# Design review: a minibinder for a Corynebacterium thioesterase domain-containing protein

Target, a thioesterase domain-containing protein from Corynebacterium: MEMDFSKLMELRDRQLTDDELAYLNAHHVEFDSFIGLHFTAFGPEKITATVEADPRHHQPAGQVNGGVFCAIGESMGSYAGYAAAGAPVVGMNNNTDLIRSVTSGTIEAEASPVHLGRRTQIWRIEMKQGGKIVAITTLRTMVMA

Starting minibinder: SMSESIIVRGKSDDEIAALRALAERVQARLNAIPQAGVELTARLDGNELVLEARSDGPASDPAARNAVDAGFFLALVVLRQEARRMR

Predicted starting complex, target first:
Amino acid sequence: MEMDFSKLMELRDRQLTDDELAYLNAHHVEFDSFIGLHFTAFGPEKITATVEADPRHHQPAGQVNGGVFCAIGESMGSYAGYAAAGAPVVGMNNNTDLIRSVTSGTIEAEASPVHLGRRTQIWRIEMKQGGKIVAITTLRTMVMA
Amino acid sequence: SMSESIIVRGKSDDEIAALRALAERVQARLNAIPQAGVELTARLDGNELVLEARSDGPASDPAARNAVDAGFFLALVVLRQEARRMR
């Protein structure tokens, strides 16, 4: 990733640019790449992502495995936690409520902070399809500083 | 080994001096935050701040790739935060 000093000073605490977001999406860990996690916004104002549900996500009955929603919540909350703390975080608890089944199409996820402490954070990740809530994750993290 | 980098180029002497100060602030902060499996460094090389996430593991090792990718994202966050504090 390359930029000029003036560009860095312009962007220093804004939402990630389209180029930075593309880099994040090309270079997030392989597990996130496998589930198809695609960040659509990342920064202090908004953290959003999509997953396109397809057969690799399905459980035997042909619906998205409930664990996929847990994984979306874990990954989004962990990246959000890293950014908020400016330090590594580890997941301490993931509670995911499965509300509506998904077979195909776009899952839209948004992460928002519930609590940002020095040592602990709580993140809420709401997951929707067609404007309807399909899952909600509450993720507790510990800041490793 | 594998690595990923951010390069910030200065075009004037004032920008290069600012990049030197930024590299020192970023490196000091990265030193204070332990990172398992990845080395995070920030230095001025000529007119460029070079911020690097490096693992001794090969690119074929998923653990090395994950450590570099996670370390690189943290380094980007720290760089932006320290740049904000410059003014």

All structures and binding effects described here are computed, and none has been measured.

## Helix 1 and the target's H27–E30 stretch

The first candidate, E15K, is predicted to diminish binding sharply. On the binder's helix 1, lysine rests against target F5 just as glutamate does. Elsewhere, binder K11 fits less closely against target D4, and binder A83 against target R12. The charge reversal may unsettle the region around K11, but the contacts do not explain so large an effect. The starting design remains the current lead.

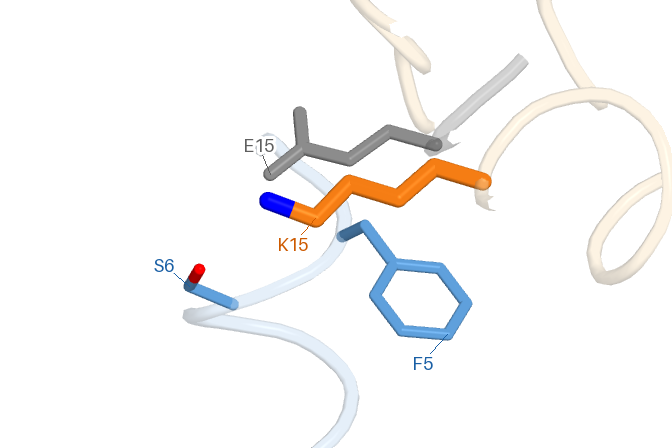
E15K beside target F5 and S6, with the old side chain in gray, the new one in orange and target residues in blue. The close-ups each come from a single predicted structure, whose polar contacts are dashed; the description keeps to bonds found in a majority of the models.

A36P/R65K/D69H is expected to help, and becomes the current lead. On helix 2, H69 keeps the aspartate's contact with target H27 and adds a hydrogen bond to its backbone, which histidine can donate and aspartate ordinarily cannot. K65 gives up the arginine's salt bridge to target E30, and binder N66 loses its bond to that residue's backbone. Loop position 36 makes no lasting contact either way. H69 is a plausible source of the gain, though it is not tested alone.

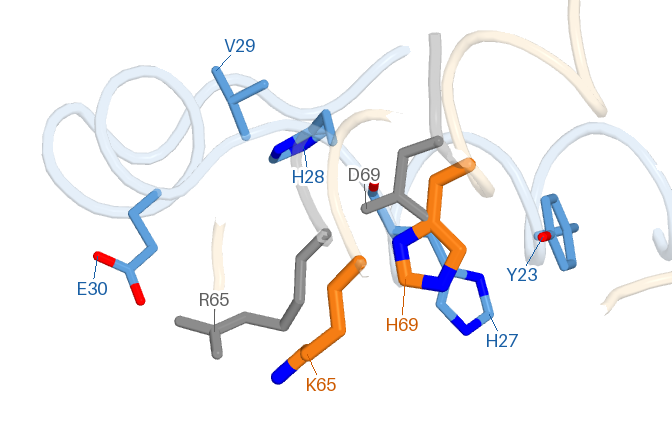
D69H and R65K near target Y23, H27, H28, V29 and E30.

The calculation strongly disfavors E4Y/L22M/F73H, which is set aside. No reliable bound arrangement emerges, so only the old contacts offer clues. In the current lead, strand residue E4 lies against target Y23, helix 1 residue L22 grazes target L8, and helix 2 residue F73 nestles among target L24, F42 and Y79. Polar histidine probably suits that hydrophobic pocket poorly, but either accompanying mutation could contribute.

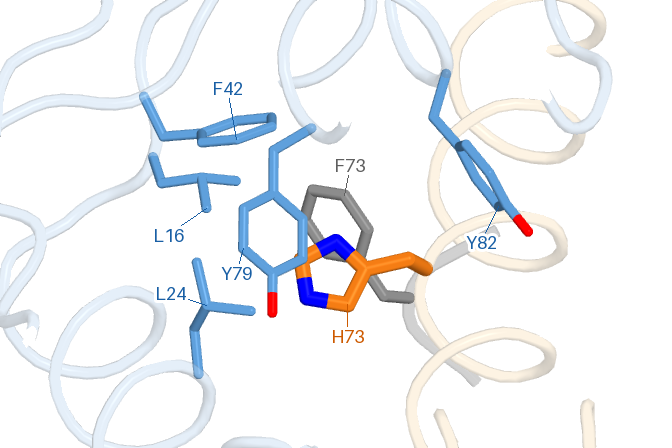
F73H among target L16, L24, F42, Y79 and Y82.

P62V leaves predicted binding about the same and is not kept. Valine on helix 2 leans against target E30, which proline only brushes, and binder K65 and N66 regain polar links to E30. Meanwhile, binder K11 loses its salt bridge to target D4, and binder L74 its contact with target G86. The gains and losses may simply cancel.

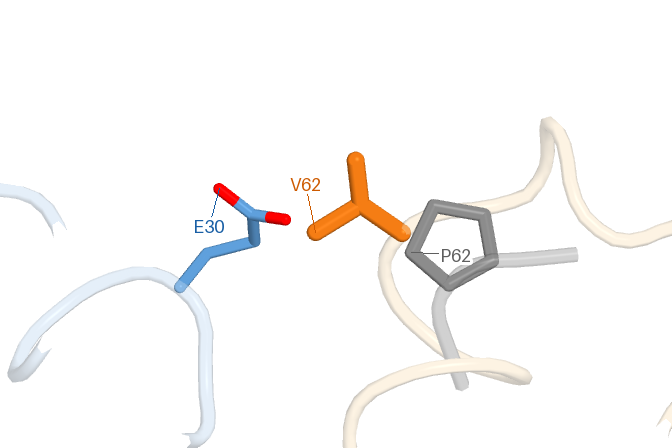
P62V next to target E30.

## The paired strands and the length of helix 2

I7L/R9M/H69Y is expected to hurt badly and is dropped. Binder positions 7 and 9 still pair with the target's N-terminal strand through backbone hydrogen bonds to M1, M3 and F5. However, M9 cannot reproduce the arginine's salt bridge to target E2, and leucine generally favors strands less than β-branched isoleucine does. Y69 touches target H27 and H28 but lacks the histidine's backbone hydrogen bond. Any of these could matter, and intact strand pairing evidently does not suffice.

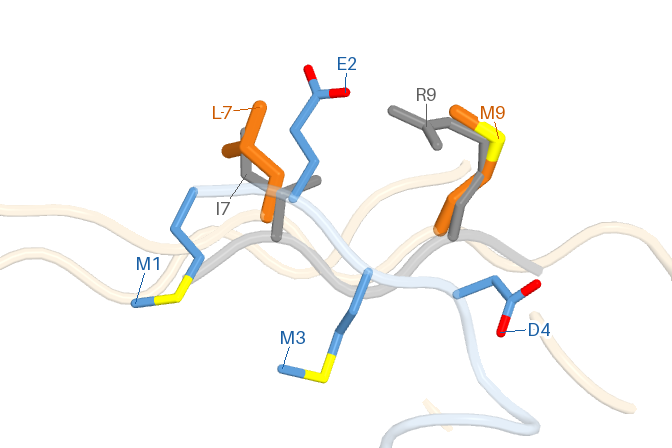
I7L and R9M along target M1, E2, M3 and D4.

K11S/Q35M/L76F is predicted to diminish binding, so the current lead stands. In the binder's loops, short S11 forfeits the lysine's contact and salt bridge with target D4, while M35 settles against target P88 more fully than glutamine does. On helix 2, F76 exchanges the leucine's contact with target E20 for hydrophobic M1 and L16. Losing the D4 pairing could outweigh the added nonpolar contact, though this candidate cannot separate the effects.

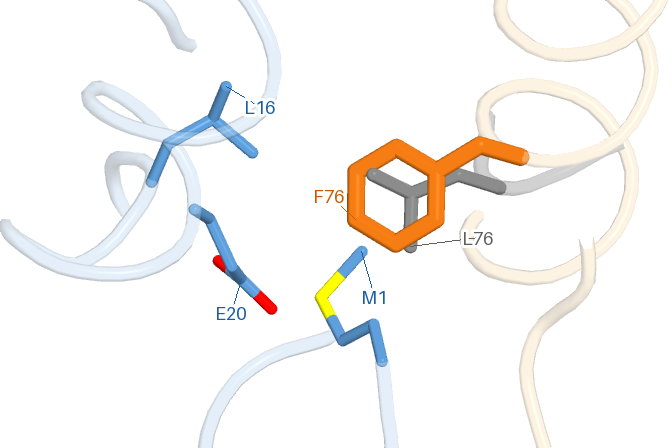
L76F near target M1, L16 and E20.

Also on helix 2, P62Y/L76Y/L79I is disfavored by the calculation and goes no further. Y62 lies against target E30, Y76 adds a hydrogen bond to target E20, and I79 keeps the leucine's contact with target L8. Binder R80, however, loses its side-chain contact with target L11 and L16. Tyrosine at 76 may crowd that neighbor, and isoleucine is less comfortable in a helix than leucine.

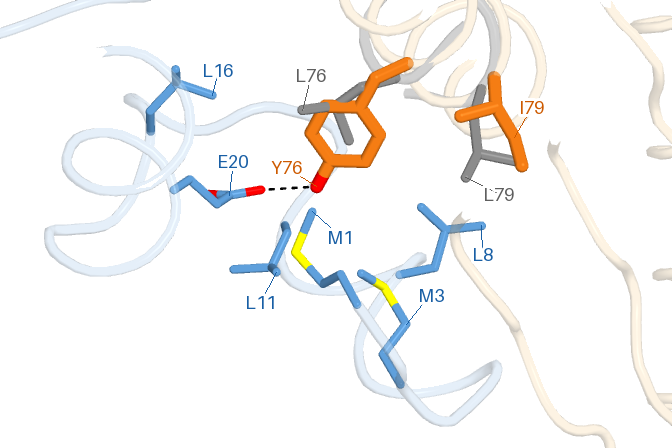
L76Y and L79I with target M1, M3, L8, L11, L16 and E20.

K65R/A70G/R80L is predicted to boost binding and takes over as the current lead. Restoring R65 recovers the salt bridge to target E30, and binder N66 again bonds to the E30 backbone. G70 just skims target V29, where alanine makes no lasting contact. L80 stays against target L11 and R12 but surrenders the arginine's L16 contact, E20 salt bridge and hydrogen bonds to the L11 and R14 backbone. Those polar links appear dispensable in this combination, perhaps because leucine covers a largely nonpolar surface without burying a charge.

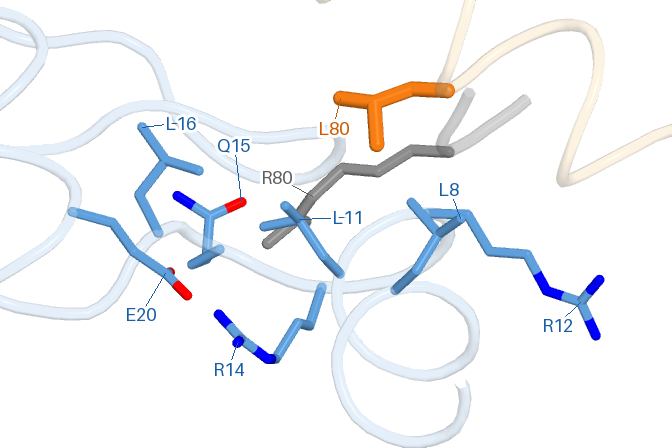
R80L amid target L8, L11, R12, L16 and E20.

## Helix 1 and the H27 loop

I7N/E15F/H69Y is expected to hurt severely and is discarded. The binder docks differently in the model. Position 7 leaves the target's N-terminal strand to hydrogen-bond with N93, N94 and T96. Position 15 moves from target F5 to L98 and S101, and position 69 from target H27 and H28 to V90. These contacts more likely reflect a lost fit at the original site than a useful alternative. All three positions also feature in earlier disfavored candidates, so no single cause stands out.

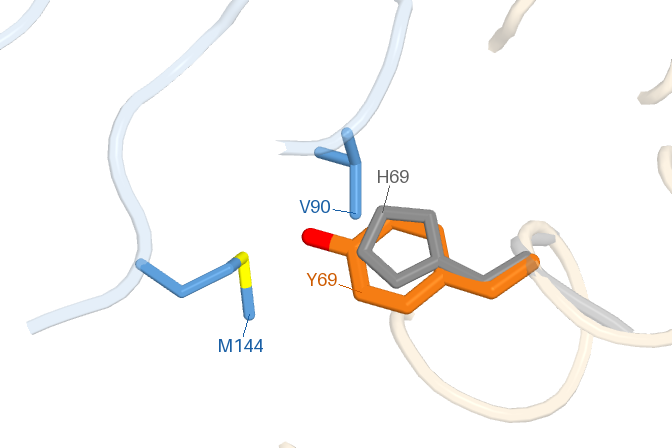
H69Y near target V90 and M144, with the previous binder superimposed on the new pose.

On its own, A18V is disfavored by the calculation and is not carried forward. Both residues touch target F5 from helix 1. Binder I33 gains contact with target A87, but binder V77 loses target Y82 and G86, and binder E4 fits less closely against target H27. Valine's branched side chain may be awkward in the helix or too bulky beside F5, shifting the binder enough to loosen distant contacts.

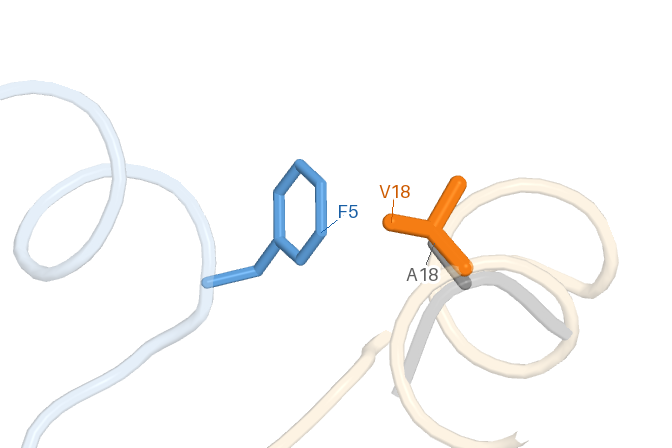
A18V against target F5.

L22Y/P62N/H69Q is predicted to diminish binding greatly, and the current lead is unchanged. The model cannot place this candidate with confidence. Beforehand, binder L22 and P62 have only glancing contact with target L8 and E30, respectively, while H69 lies against target H27 and H28 and bonds to the H28 backbone. Glutamine may fit that loop less well than a histidine ring, or tyrosine at 22 may disturb the binder's own core.

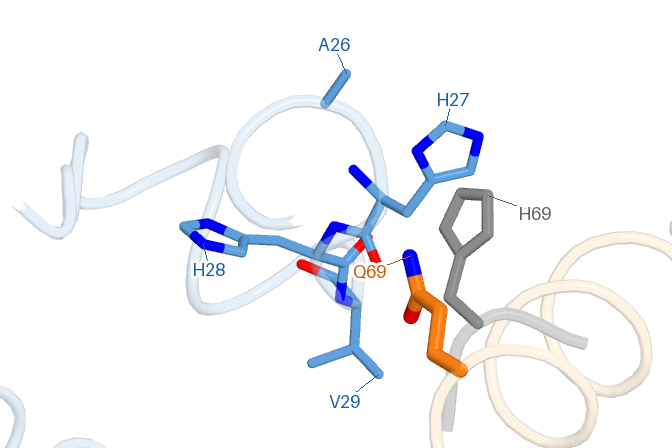
H69Q near target A26, H27, H28 and V29, with the candidate superimposed on the earlier design's pose.

## The L11–L16 patch and the N-terminal strand

L76F alone is expected to help, and joins the current lead. Leucine at 76 has no persistent target contact in this background, whereas phenylalanine reaches target L11 and L16, although binder L80 loses touch with target R12. The larger ring probably fills hydrophobic space that leucine leaves open. The same mutation appears in the disfavored K11S/Q35M/L76F, so that result may stem from the other two mutations, or from having arginine at 80 next to the ring.

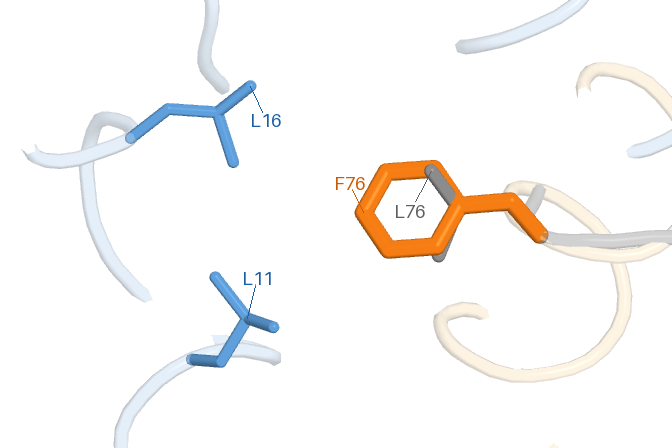
L76F beside target L11 and L16.

With S5R, the calculation sees essentially no change, and the current lead stays. This binder strand position hydrogen-bonds to target M1 through its backbone, which serine and arginine do equally well. Binder I33 picks up a contact with target A145, without an evident benefit.

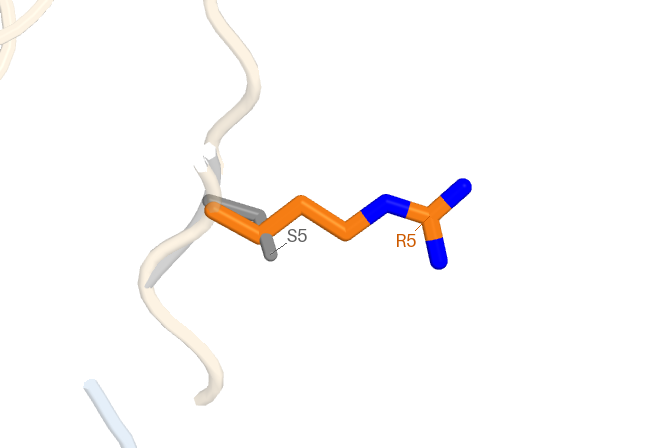
S5R, with no target residue close enough to be drawn.

S5R/L30F/E48K is favored by the calculation and becomes the current lead. R5 keeps the backbone bond to target M1, and neither position 30 on helix 1 nor position 48 on strand 3 holds a target contact before or after. The gains lie elsewhere: binder F72 and F76 close onto target M1, and binder L80 returns to target R12. Since S5R alone is neutral, L30F, E48K or the combination probably acts indirectly, perhaps through the binder's fold or overall charge.

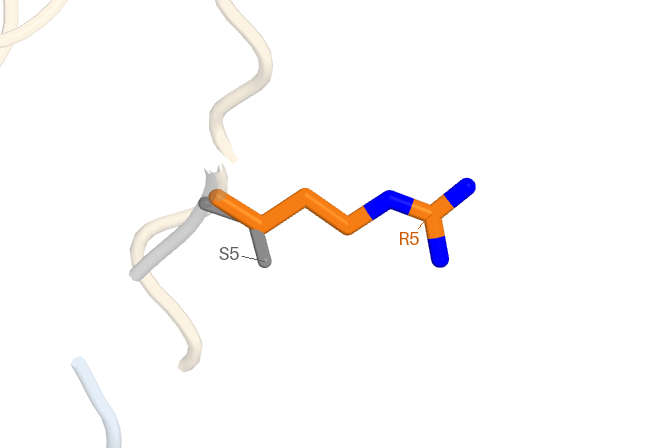
S5R within S5R/L30F/E48K, with no target residue near enough to show.

F76H/V78N/L80Y on helix 2 is expected to hurt substantially and is left behind. H76 keeps target M1 but trades the phenylalanine's L11 and L16 contacts for a hydrogen bond to target E20. Y80 retains the leucine's target L11 and R12, reaches L8 and also bonds to E20. N78 bonds to the backbone of target G86, which valine merely grazes. The new hydrogen bonds probably fail to repay the lost hydrophobic contact and the cost of stripping water from polar groups.

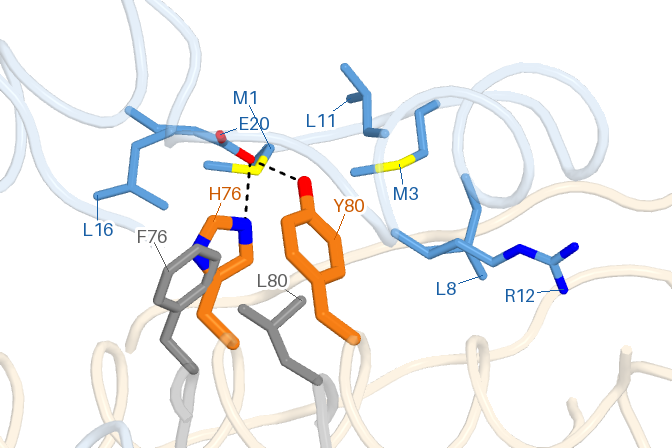
F76H and L80Y among target M1, M3, L8, L11, R12, L16 and E20.

The calculation heavily disfavors V8Y/N66H/L80F, and the current lead is retained. No dependable complex is predicted. In the current lead, strand residue V8 tucks against target M3 and L8. On helix 2, N66 contacts target V29 and E30 and bonds to the E30 backbone, while L80 meets target L11 and R12. Each replacement is a larger ring, so crowding is a reasonable but unconfirmed explanation.

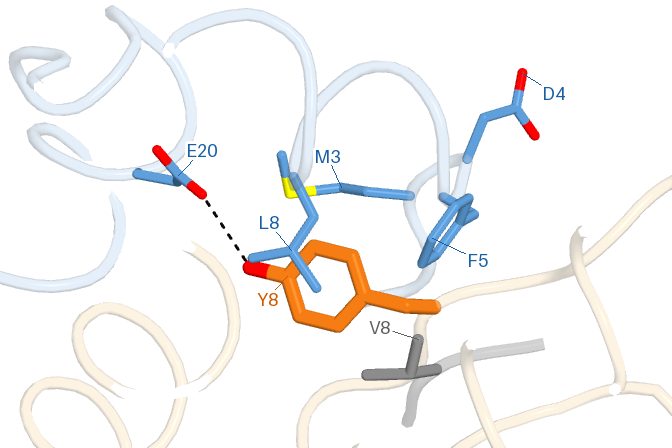
V8Y near target M3, D4, F5, L8 and E20.

## What this target wants from a binder

The best design overall is the one produced by S5R/L30F/E48K: SMSERIIVRGKSDDEIAALRALAERVQARFNAIPQPGVELTARLDGNKLVLEARSDGPASDPAARNAVHGGFFLAFVVLLQEARRMR

Relative to the start, it carries S5R/L30F/A36P/E48K/D69H/A70G/L76F/R80L, with position 65 back to arginine. It is strongly favored over the starting design, and its interface is predicted with confidence.

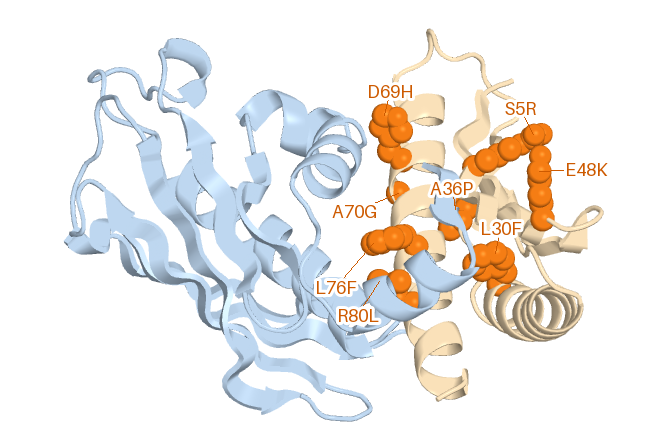
The whole final complex, with the target in pale blue, the binder in pale orange and side chains that differ from the start as orange spheres.

The predictions favor a binder strand that pairs through positions 5, 7 and 9 with target M1, M3 and F5, with compact V8 against target M3 and L8 and positive K11 beside target D4. Next to target F5, they prefer glutamate to lysine at binder position 15, and alanine to valine at 18.

Along helix 2, they favor a hydrophobic face: F72 against target M1 and Y23, F73 in the pocket of target L24, F42, Y79 and Y82, F76 over target L11 and L16, and leucines at 79 and 80 against target L8 and L11. Polar residues fit toward the helix's start, with R65 and N66 engaging target E30 and H69 at target H27 and H28. Many of these preferences rest on contacts and grouped mutations, and F76 is the only gain shown by a single mutation.

The predictions argue against polar rings at 73 and 76, larger rings at 8 and 80, and tyrosine or glutamine at 69, although each is tested only in combination. They give no support to trading hydrophobic contact for hydrogen bonds to target E20.